The target is the E3 SUMO-protein ligase NSE2 from a neognath bird, and the sequence used here may cover just one domain of it.

Target sequence: MEIVLFPIIVRPQSDSNDNDNIEQIDEDIAVTQSQMNFICPITQEEMKKPVRNKVCGHSYEEDAILKIIQTRKQQKKKVRCPKIGCSHDDVKGSDLVPDEALKRAIDSQNKQSWSTL

The binder is an antibody Fv, with a heavy chain (HC) and a light chain (LC).

Starting sequences: VH: EVQLQESGPSLVKPSQTLSLTCSVTGDSIGNNRHSWIRKFPGNKLEYMGYITQNGDTYYHPSLKSRISITRDTSKNQHYLQLSSVTTEDTATYYCANVFQKYWGEGTLVTVSA VL: DIVLTQSPATLSVTPGDSVSLSCRASQSVVFLLHWYQQKSHESPRLLIKYINELISGIPSRFSGSGSGTDFTLSINSVETEDFGMYFCQQTLDQPATFGGGTKLEIK

A model of the two together, with the target as the first chain:
Amino acid sequence: MEIVLFPIIVRPQSDSNDNDNIEQIDEDIAVTQSQMNFICPITQEEMKKPVRNKVCGHSYEEDAILKIIQTRKQQKKKVRCPKIGCSHDDVKGSDLVPDEALKRAIDSQNKQSWSTL
Amino acid sequence: EVQLQESGPSLVKPSQTLSLTCSVTGDSIGNNRHSWIRKFPGNKLEYMGYITQNGDTYYHPSLKSRISITRDTSKNQHYLQLSSVTTEDTATYYCANVFQKYWGEGTLVTVSA
Amino acid sequence: DIVLTQSPATLSVTPGDSVSLSCRASQSVVFLLHWYQQKSHESPRLLIKYINELISGIPSRFSGSGSGTDFTLSINSVETEDFGMYFCQQTLDQPATFGGGTKLEIK
Repeated sequence: MEIVLFPIIVRPQSDSNDNDNIEQIDEDIAVTQSQMNFICPITQEEMKKPVRNKVCGHSYEEDAILKIIQTRKQQKKKVRCPKIGCSHDDVKGSDLVPDEALKRAIDSQNKQSWSTL
Repeated sequence: EVQLQESGPSLVKPSQTLSLTCSVTGDSIGNNRHSWIRKFPGNKLEYMGYITQNGDTYYHPSLKSRISITRDTSKNQHYLQLSSVTTEDTATYYCANVFQKYWGEGTLVTVSA
Repeated sequence: DIVLTQSPATLSVTPGDSVSLSCRASQSVVFLLHWYQQKSHESPRLLIKYINELISGIPSRFSGSGSGTDFTLSINSVETEDFGMYFCQQTLDQPATFGGGTKLEIK
């Protein structure tokens, strides 16, 4: 896992499965880039159980967004996506799915950090 | 451990631009949201704005026409510029990673003719 | 903007007293309400996030409670190191806003 600093754009062909680029999915790499994507816009901490909103594509810590949805539902108010710049204003629990790719990326980064300890 | 330190002039004349630097050690500024907050005489705190891990910015609406927050990740610094200052901008200015509990020591900026 | 009103503005107590500081929001902040302490000549310090989650390293005599629009910071048996300013902050709606503060001072 040493090649972390590259960028997605460095792999010009996709001869195997995406995956080693799959992540190219983009798995991508730069450690800094990965860390920038792992922070919950609500809690401002690394997500442990990320969920993705199928409507706008943004991800959140599950417990945080569900708590907001529950409280706003009791107040009969919609929930605006907490990601800055997002215009989606009707976040619903039914639109949230586990973000397994993000979870795997977070777990992979944490293994790297642990092994340097 | 993370440390933040503000630097810049302590005296600025009205109508000039206030420019401050926040130097961060112990973590990369690309890892967290970084904010500028000021404290007026009388202990009133104002959240001025922030820059995200991705370089996106948010500014308090009352400051939006005069404020700029930028960064240089290679120097691990972020910057505040506030243009067209008046004496009402006299305050102690803090940089902070508010959700991460780290604040700089603060720097008093006096705007005076 | 969500306005946070803190009361009282000043609270004079003797070490050993237990106190409660109030923060009232102009509209619900859900759970996104945090408390800071600022002692003389120091920068603010985060004490409690999300109403009642005590930050690591903060003494257990501090606690938070409340919901929606009414929130309380409690200090059980005030110590001399606790004197200073206390601010609440909401981060639900932008711009994030702070309360006007409560000064806790020695009687």

The site spans a loop running through N37 to E45, a helix bearing A64, K67, I68, T71, R72 and Q75, and another loop bearing K83 and I84. Numbering is sequential along each chain, not by an antibody scheme. Binder residues carry HC or LC, and unlabelled residues are the target's. Every structure and binding effect described here is computed, not measured.

## Design 1: HC 33

The first substitution is HC R to Y at position 33, in CDR-H1, where the arginine rests against Q44. The tyrosine form is predicted to perform far better than the starting design and becomes the running best.

The ring reaches I39 as well as Q44. The pose shifts: LC Y50 trades a hydrogen bond to the T43 backbone for one to E45, and HC F99 eases off Q44. An aromatic face probably suits this partly nonpolar patch better than a charged chain.

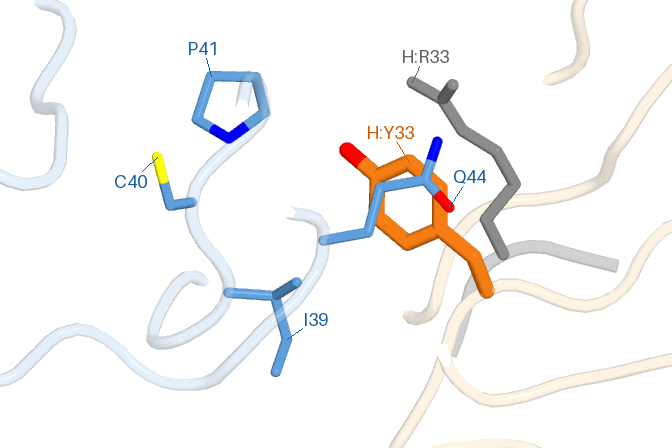
HC R to Y at position 33 beside I39, P41 and Q44, with the old side chain gray, the new one orange and target residues blue. In every panel, a dashed line is a polar contact in that particular model; the text goes by what most predictions agree on, which may be fewer bonds.

## Design 2: HC 98

HC V to G at position 98 changes a CDR-H3 residue with no consistent target contact. If we introduce it, the prediction is much looser binding, so the valine stays.

The glycine makes no lasting contact either, but the pose moves and LC Y50 regains its bond to the T43 backbone. Contacts do not explain the loss; glycine may alter the loop's shape.

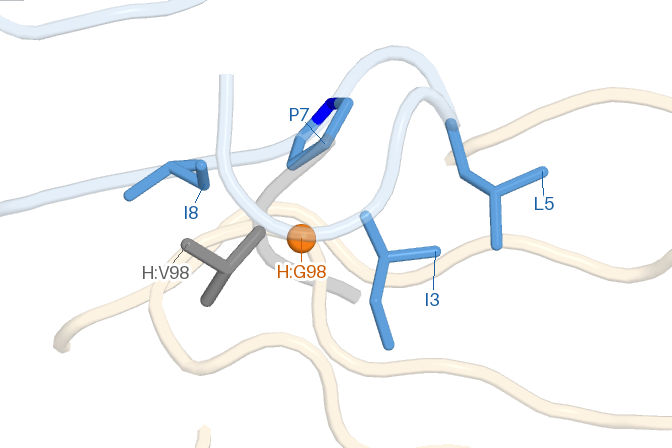
HC V to G at position 98, with the old binder laid onto the new pose, near I3, L5, P7 and I8.

## Design 3: HC 33 and 58, LC 92

This design combines HC Y to D at position 33, HC Y to S at position 58 and LC L to A at position 92. The old residues cover I39 and Q44, I84, and I68, respectively. The variant should bind far less avidly than the running best and is dropped.

No reliable placement emerges for the binder. Shrinking these side chains plausibly strips away too much nonpolar surface, though their separate costs are unknown.

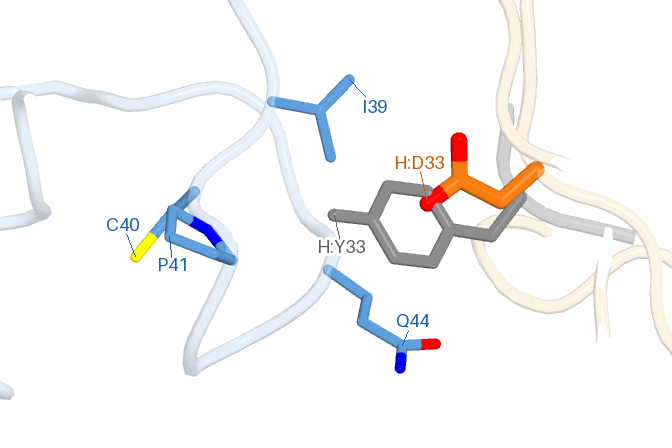
HC Y to D at position 33, laid onto the earlier pose, beside I39, P41 and Q44.

## Design 4: HC 54, 98 and 99

Here the HC takes N to D at position 54, V to G at position 98 and F to I at position 99. HC N54 grazes M36, N37 and K83, HC V98 has no regular partner, and HC F99 brushes T43 and Q44. For predicted binding, the set is beneficial, and it becomes the running best.

HC D54 hydrogen-bonds to N37 and forms a salt bridge with K83, while HC Q53 settles against N37. HC G98 and HC I99 touch the loop around Q44 only lightly. The charge pair is an attractive explanation, but it is not isolated. Notice that the glycine that hurt alone is tolerated in this company.

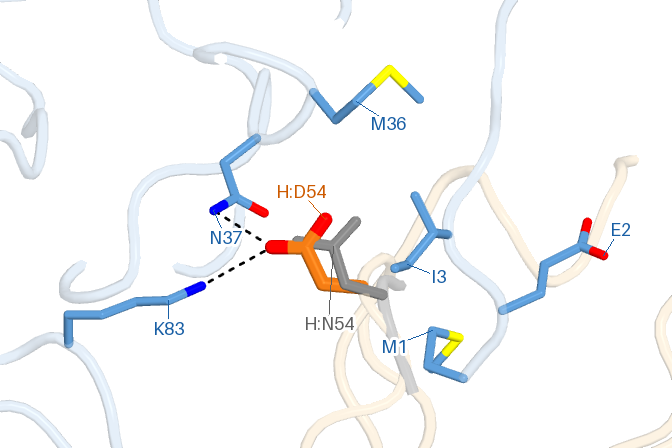
HC N to D at position 54 beside M36, N37 and K83.

## Design 5: HC 53, LC 94

Next come HC Q to P at position 53 and LC Q to L at position 94. HC Q53 hydrogen-bonds to N37 and lies against N37 and I39; LC Q94 has no stable contact. In a word, the predicted result is better, and both substitutions carry forward.

Proline gives up the hydrogen bond but keeps the packing, and the leucine just reaches I84. HC Y33 now also meets P41, and HC Y50 meets I84. A stiffer CDR-H2 or extra nonpolar surface near I84 could each help.

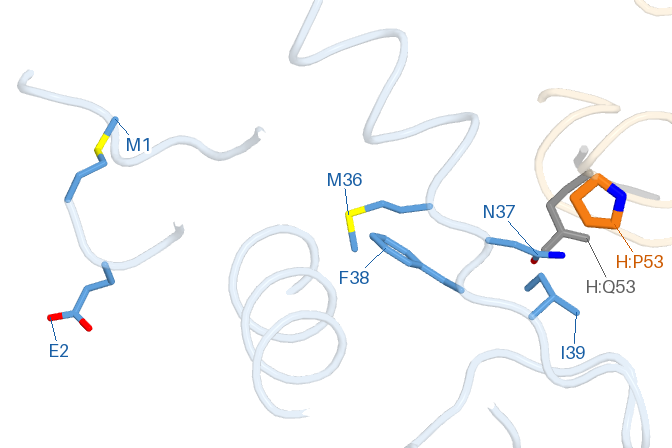
HC Q to P at position 53 beside M36, N37, F38 and I39.

## Design 6: HC 56 and 58, LC 28

The substitutions are HC D to P at position 56, HC Y to P at position 58 and LC S to A at position 28. HC D56 skims K83 and I84, HC Y58 leans on I84, and LC S28 skims T71 and Q75. This form is predicted to perform far worse than the running best and is set aside.

HC P58 and LC L94 lie against I84 and LC A28 grazes Q75, but HC P56 loses touch, the pose shifts and HC Y33 leaves P41. Prolines so close together may distort CDR-H2.

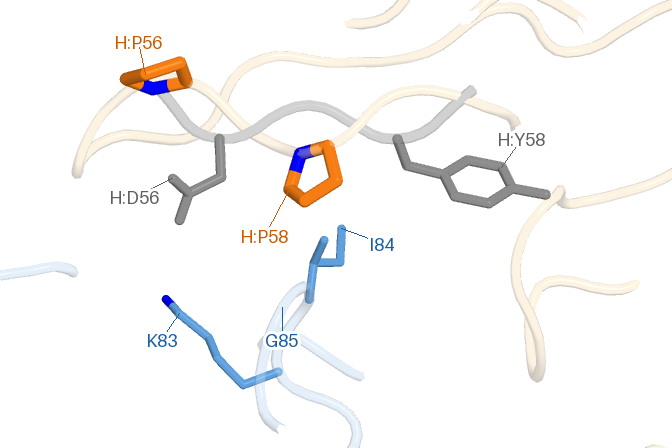
HC Y to P at position 58 and D to P at position 56 beside K83, I84 and G85.

## Design 7: HC 33 and 50, LC 94

This design makes HC Y to W at positions 33 and 50, and LC L to Y at position 94. HC Y33 covers I39, P41 and Q44, HC Y50 sits on I84, and LC L94 brushes it. With these changes we expect much looser binding, so none is kept.

The larger rings retain those contacts, and HC W33 adds I84. However, the hydrogen bonds from HC D54 to N37 and LC Y50 to E45 disappear. Added bulk may push polar partners out of alignment.

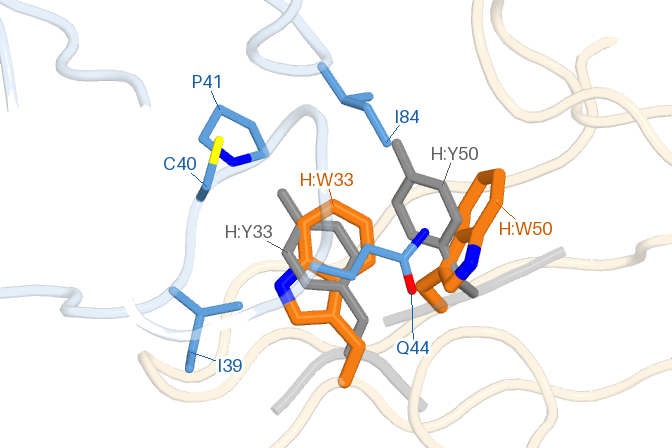
HC Y to W at positions 33 and 50 beside I39, P41, Q44 and I84.

## Design 8: LC 93

LC D to E at position 93 lengthens a CDR-L3 residue that forms a salt bridge with R72. This binder should bind about as avidly as the running best, which stays in place.

Glutamate makes the same bridge, suggesting that the flexible arginine accommodates either length of acid.

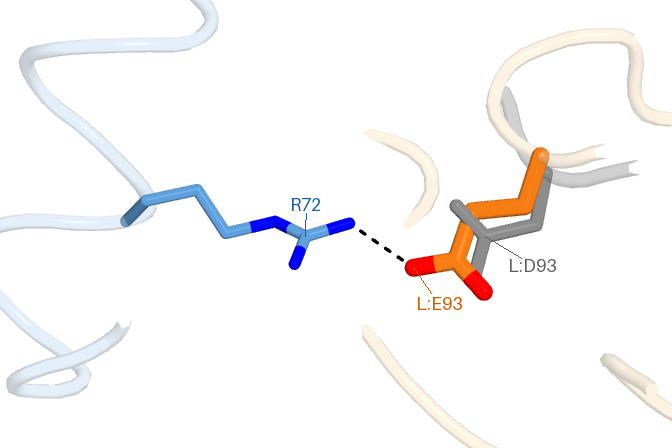
LC D to E at position 93 beside R72.

## Design 9: LC 28 and 31

The LC takes S to A at position 28 and F to Y at position 31. The serine lightly touches T71 and Q75, and the phenylalanine lies against A64 and K67. For predicted binding, the pair is harmful and is discarded.

The tyrosine keeps the same partners, the alanine grazes only Q75, and HC Y50 slips off I84. The added hydroxyl may be awkward against the helix, but the contacts give no clear cause.

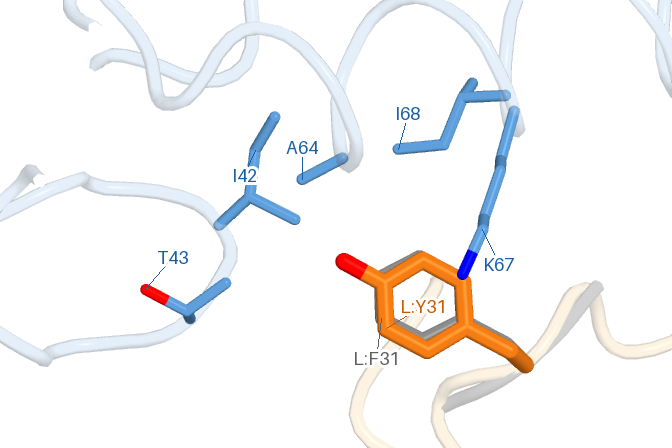
LC F to Y at position 31 beside I42, A64, K67 and I68.

## Design 10: LC 30, 49 and 92

Here the LC has V to F at position 30, K to I at position 49 and L to E at position 92. LC V30 nestles against K67, I68 and T71, LC K49 pairs with E45, and LC L92 contacts I68. Summed up, the prediction is far worse, and the running best stands.

The model cannot place this binder with confidence. Crowding the helix, removing a salt bridge and putting charge beside I68 are all plausible costs.

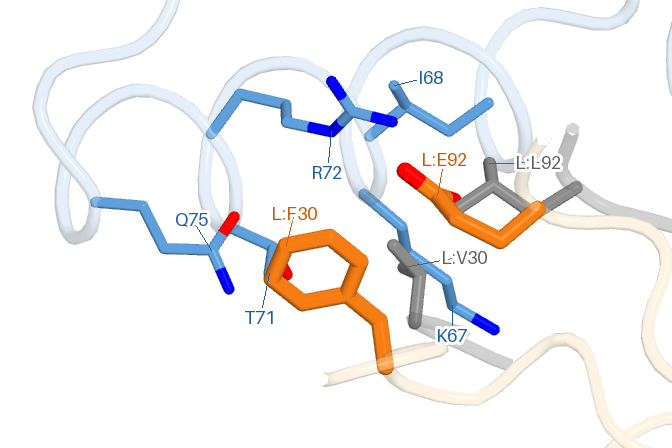
LC V to F at position 30 and L to E at position 92, laid onto the earlier pose, beside K67, I68, T71 and R72.

## Design 11: HC 54 and 57, LC 30

This design has HC D to L at position 54, HC T to L at position 57 and LC V to D at position 30. HC D54 engages N37 and K83, HC T57 brushes I84, and LC V30 meets K67, I68 and T71. The form is predicted to perform worse than the running best and is not retained.

HC L54 lies against M36 and N37 without polar bonds, and HC D56 takes over the K83 bridge. HC L57 still only brushes I84, while LC D30 keeps just T71. HC Y33 leaves P41 and HC P53 leaves N37. Polar and nonpolar character seem misplaced at both HC 54 and LC 30.

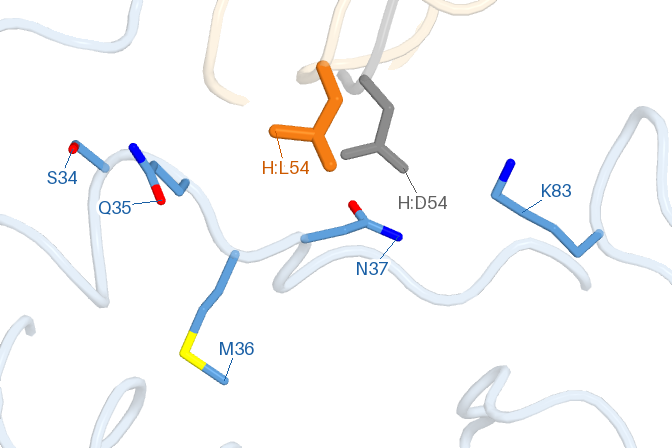
HC D to L at position 54 beside M36, N37 and K83.

## Design 12: HC 53 and 99, LC 94

The substitutions are HC P to T at position 53, HC I to S at position 99 and LC L to V at position 94. The proline contacts N37 and I39, the isoleucine now rests on T43 and Q44, and the leucine grazes I84. Introducing them gives looser predicted binding, so we keep the running best.

HC T53 hydrogen-bonds to N37 and still meets I39, HC S99 moves to E45, and LC V94 falls short of the target. HC Y33 loses P41, HC D54 its packing against N37, and LC Y50 its T43 backbone bond. The new hydrogen bond apparently cannot offset a looser fit.

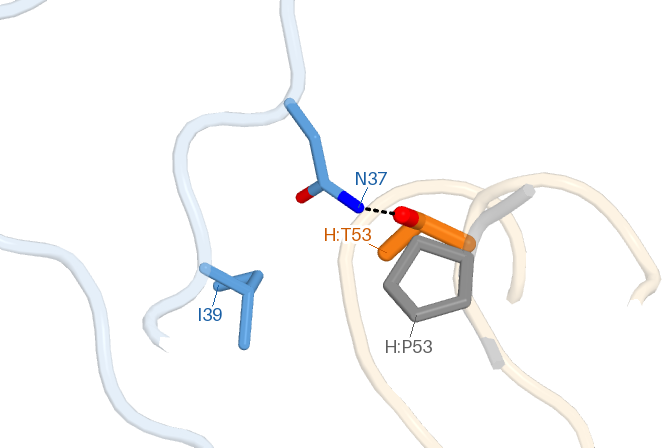
HC P to T at position 53 beside N37 and I39.

## Design 13: HC 100, LC 52

HC Q to G at position 100 removes a side chain that skims Q44, and LC N to S at position 52 changes one with no persistent contact. The binder should bind about as avidly as the running best, and neither change is adopted.

Neither new residue engages the target. HC Y33 loses P41, HC Y50 loses I84 and HC I99 loses T43, which suggests that those particular contacts can lapse cheaply.

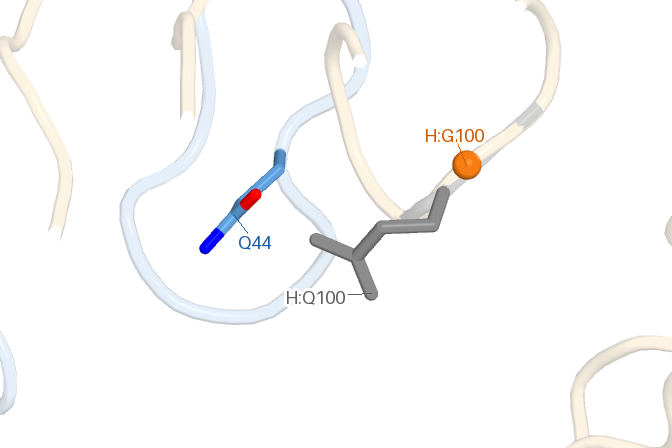
HC Q to G at position 100 beside Q44.

## Design 14: HC 58, LC 32 and 49

Next are HC Y to N at position 58, LC L to R at position 32 and LC K to Y at position 49. The old residues contact I84, I42 and E45, respectively, the last through a salt bridge. For predicted binding, the combination is very harmful and is dropped.

No trustworthy pose is found. Polar groups would face exposed isoleucines and E45 would lose its countercharge, any of which could contribute.

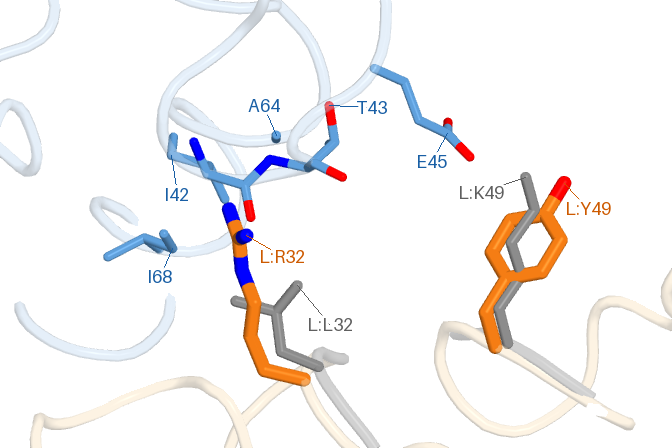
LC L to R at position 32 and K to Y at position 49, laid onto the earlier pose, beside I42, T43 and E45.

## Design 15: HC 33

HC Y to L at position 33 replaces the ring spanning I39, P41 and Q44. In short, the predicted outcome is far worse, and tyrosine stays.

Leucine holds no steady contact. The hydrogen bonds from HC D54 to N37 and LC Y50 to E45 vanish, and HC P53 leaves N37. Hydrophobicity alone appears insufficient; tyrosine's reach and flat shape probably help seat the wider interface.

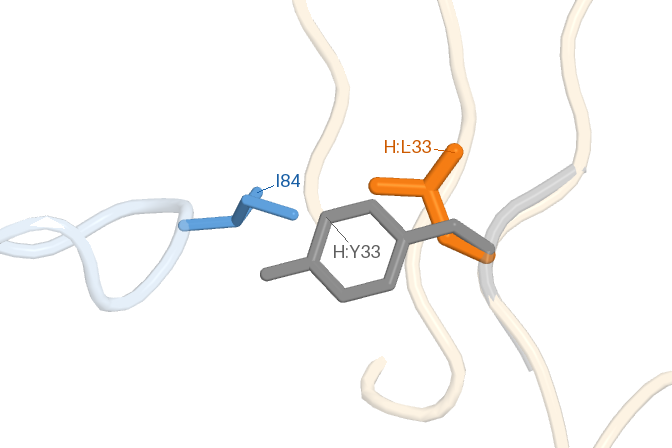
HC Y to L at position 33, with the old binder laid onto the new pose, near I84.

## Design 16: HC 53

HC P to R at position 53 changes the residue tucked against N37 and I39. The arginine form is predicted to perform worse than the running best, so proline remains.

Arginine hydrogen-bonds to the M36 backbone but abandons the proline's packing. HC D54 loses both N37 and K83, although HC D56 picks up the lysine. The long, charged side chain seems to unsettle its neighbour.

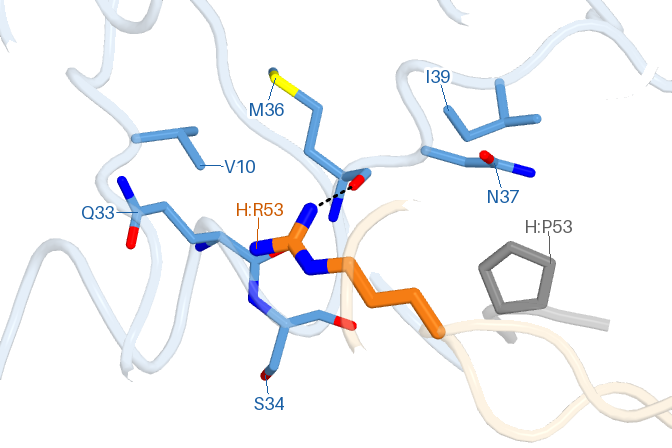
HC P to R at position 53 beside M36, N37 and I39.

## Design 17: HC 31, 98 and 99

The HC takes N to H at position 31, G to Y at position 98 and I to A at position 99. HC N31 grazes I39, HC G98 grazes Q44, and HC I99 rests on T43 and Q44. With these in place we expect steady binding, and the running best is unchanged.

HC H31 still grazes I39, HC Y98 makes no regular contact, and HC A99 keeps Q44. HC Y33 loses P41 and LC Y50 its T43 backbone bond. These positions may be permissive, or their effects may cancel.

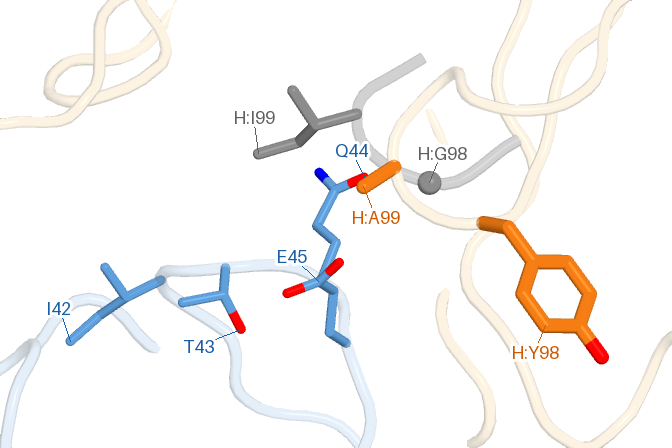
HC I to A at position 99 and G to Y at position 98 beside I42, T43, Q44 and E45.

## What the predictions favor

The overall best is design 5, predicted to bind far better than the start, with a confidently modelled interface. It carries HC Y33, HC P53, HC D54, HC G98, HC I99 and LC L94.

Final sequences: VH: EVQLQESGPSLVKPSQTLSLTCSVTGDSIGNNYHSWIRKFPGNKLEYMGYITPDGDTYYHPSLKSRISITRDTSKNQHYLQLSSVTTEDTATYYCANGIQKYWGEGTLVTVSA VL: DIVLTQSPATLSVTPGDSVSLSCRASQSVVFLLHWYQQKSHESPRLLIKYINELISGIPSRFSGSGSGTDFTLSINSVETEDFGMYFCQQTLDLPATFGGGTKLEIK

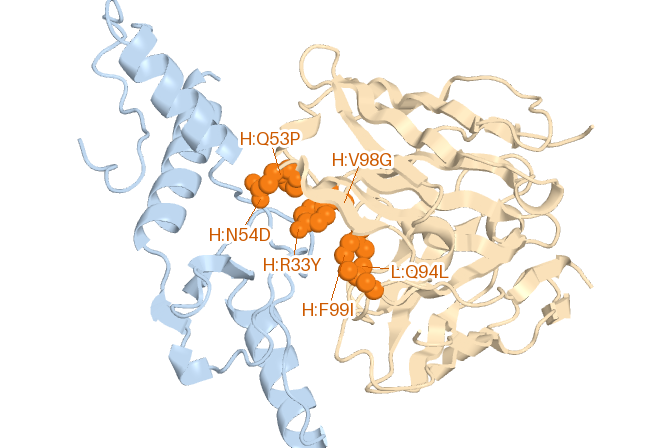
The final complex, with the target pale blue, the binder pale orange and side chains that differ from the start as orange spheres.

The clearest predicted preference is tyrosine at HC 33, lying across I39, P41 and Q44. Nearby, the predictions favor compact proline at HC 53 against N37 and I39, and an acid at HC 54 for N37 and K83. At LC 93, either acid serves R72.

The remaining preferences rest on modelled contacts and combined substitutions, so they are less certain. They favor tyrosines at HC 50 and HC 58 against I84, leucine at LC 32 against I42, and nonpolar LC V30, LC F31 and LC L92 along the helix around I68. LC K49 supplies a countercharge for E45, and LC Y50 hydrogen-bonds to E45 and the T43 backbone. CDR-H3 allows some variety, but its residues should be judged together.

The predictions argue against leucine or arginine at HC 33, arginine at HC 53 and glycine at HC 98 on its own. They also discourage enlarging several side chains around I84 at once, adding prolines at both HC 56 and HC 58, and placing charges against the target's exposed isoleucines.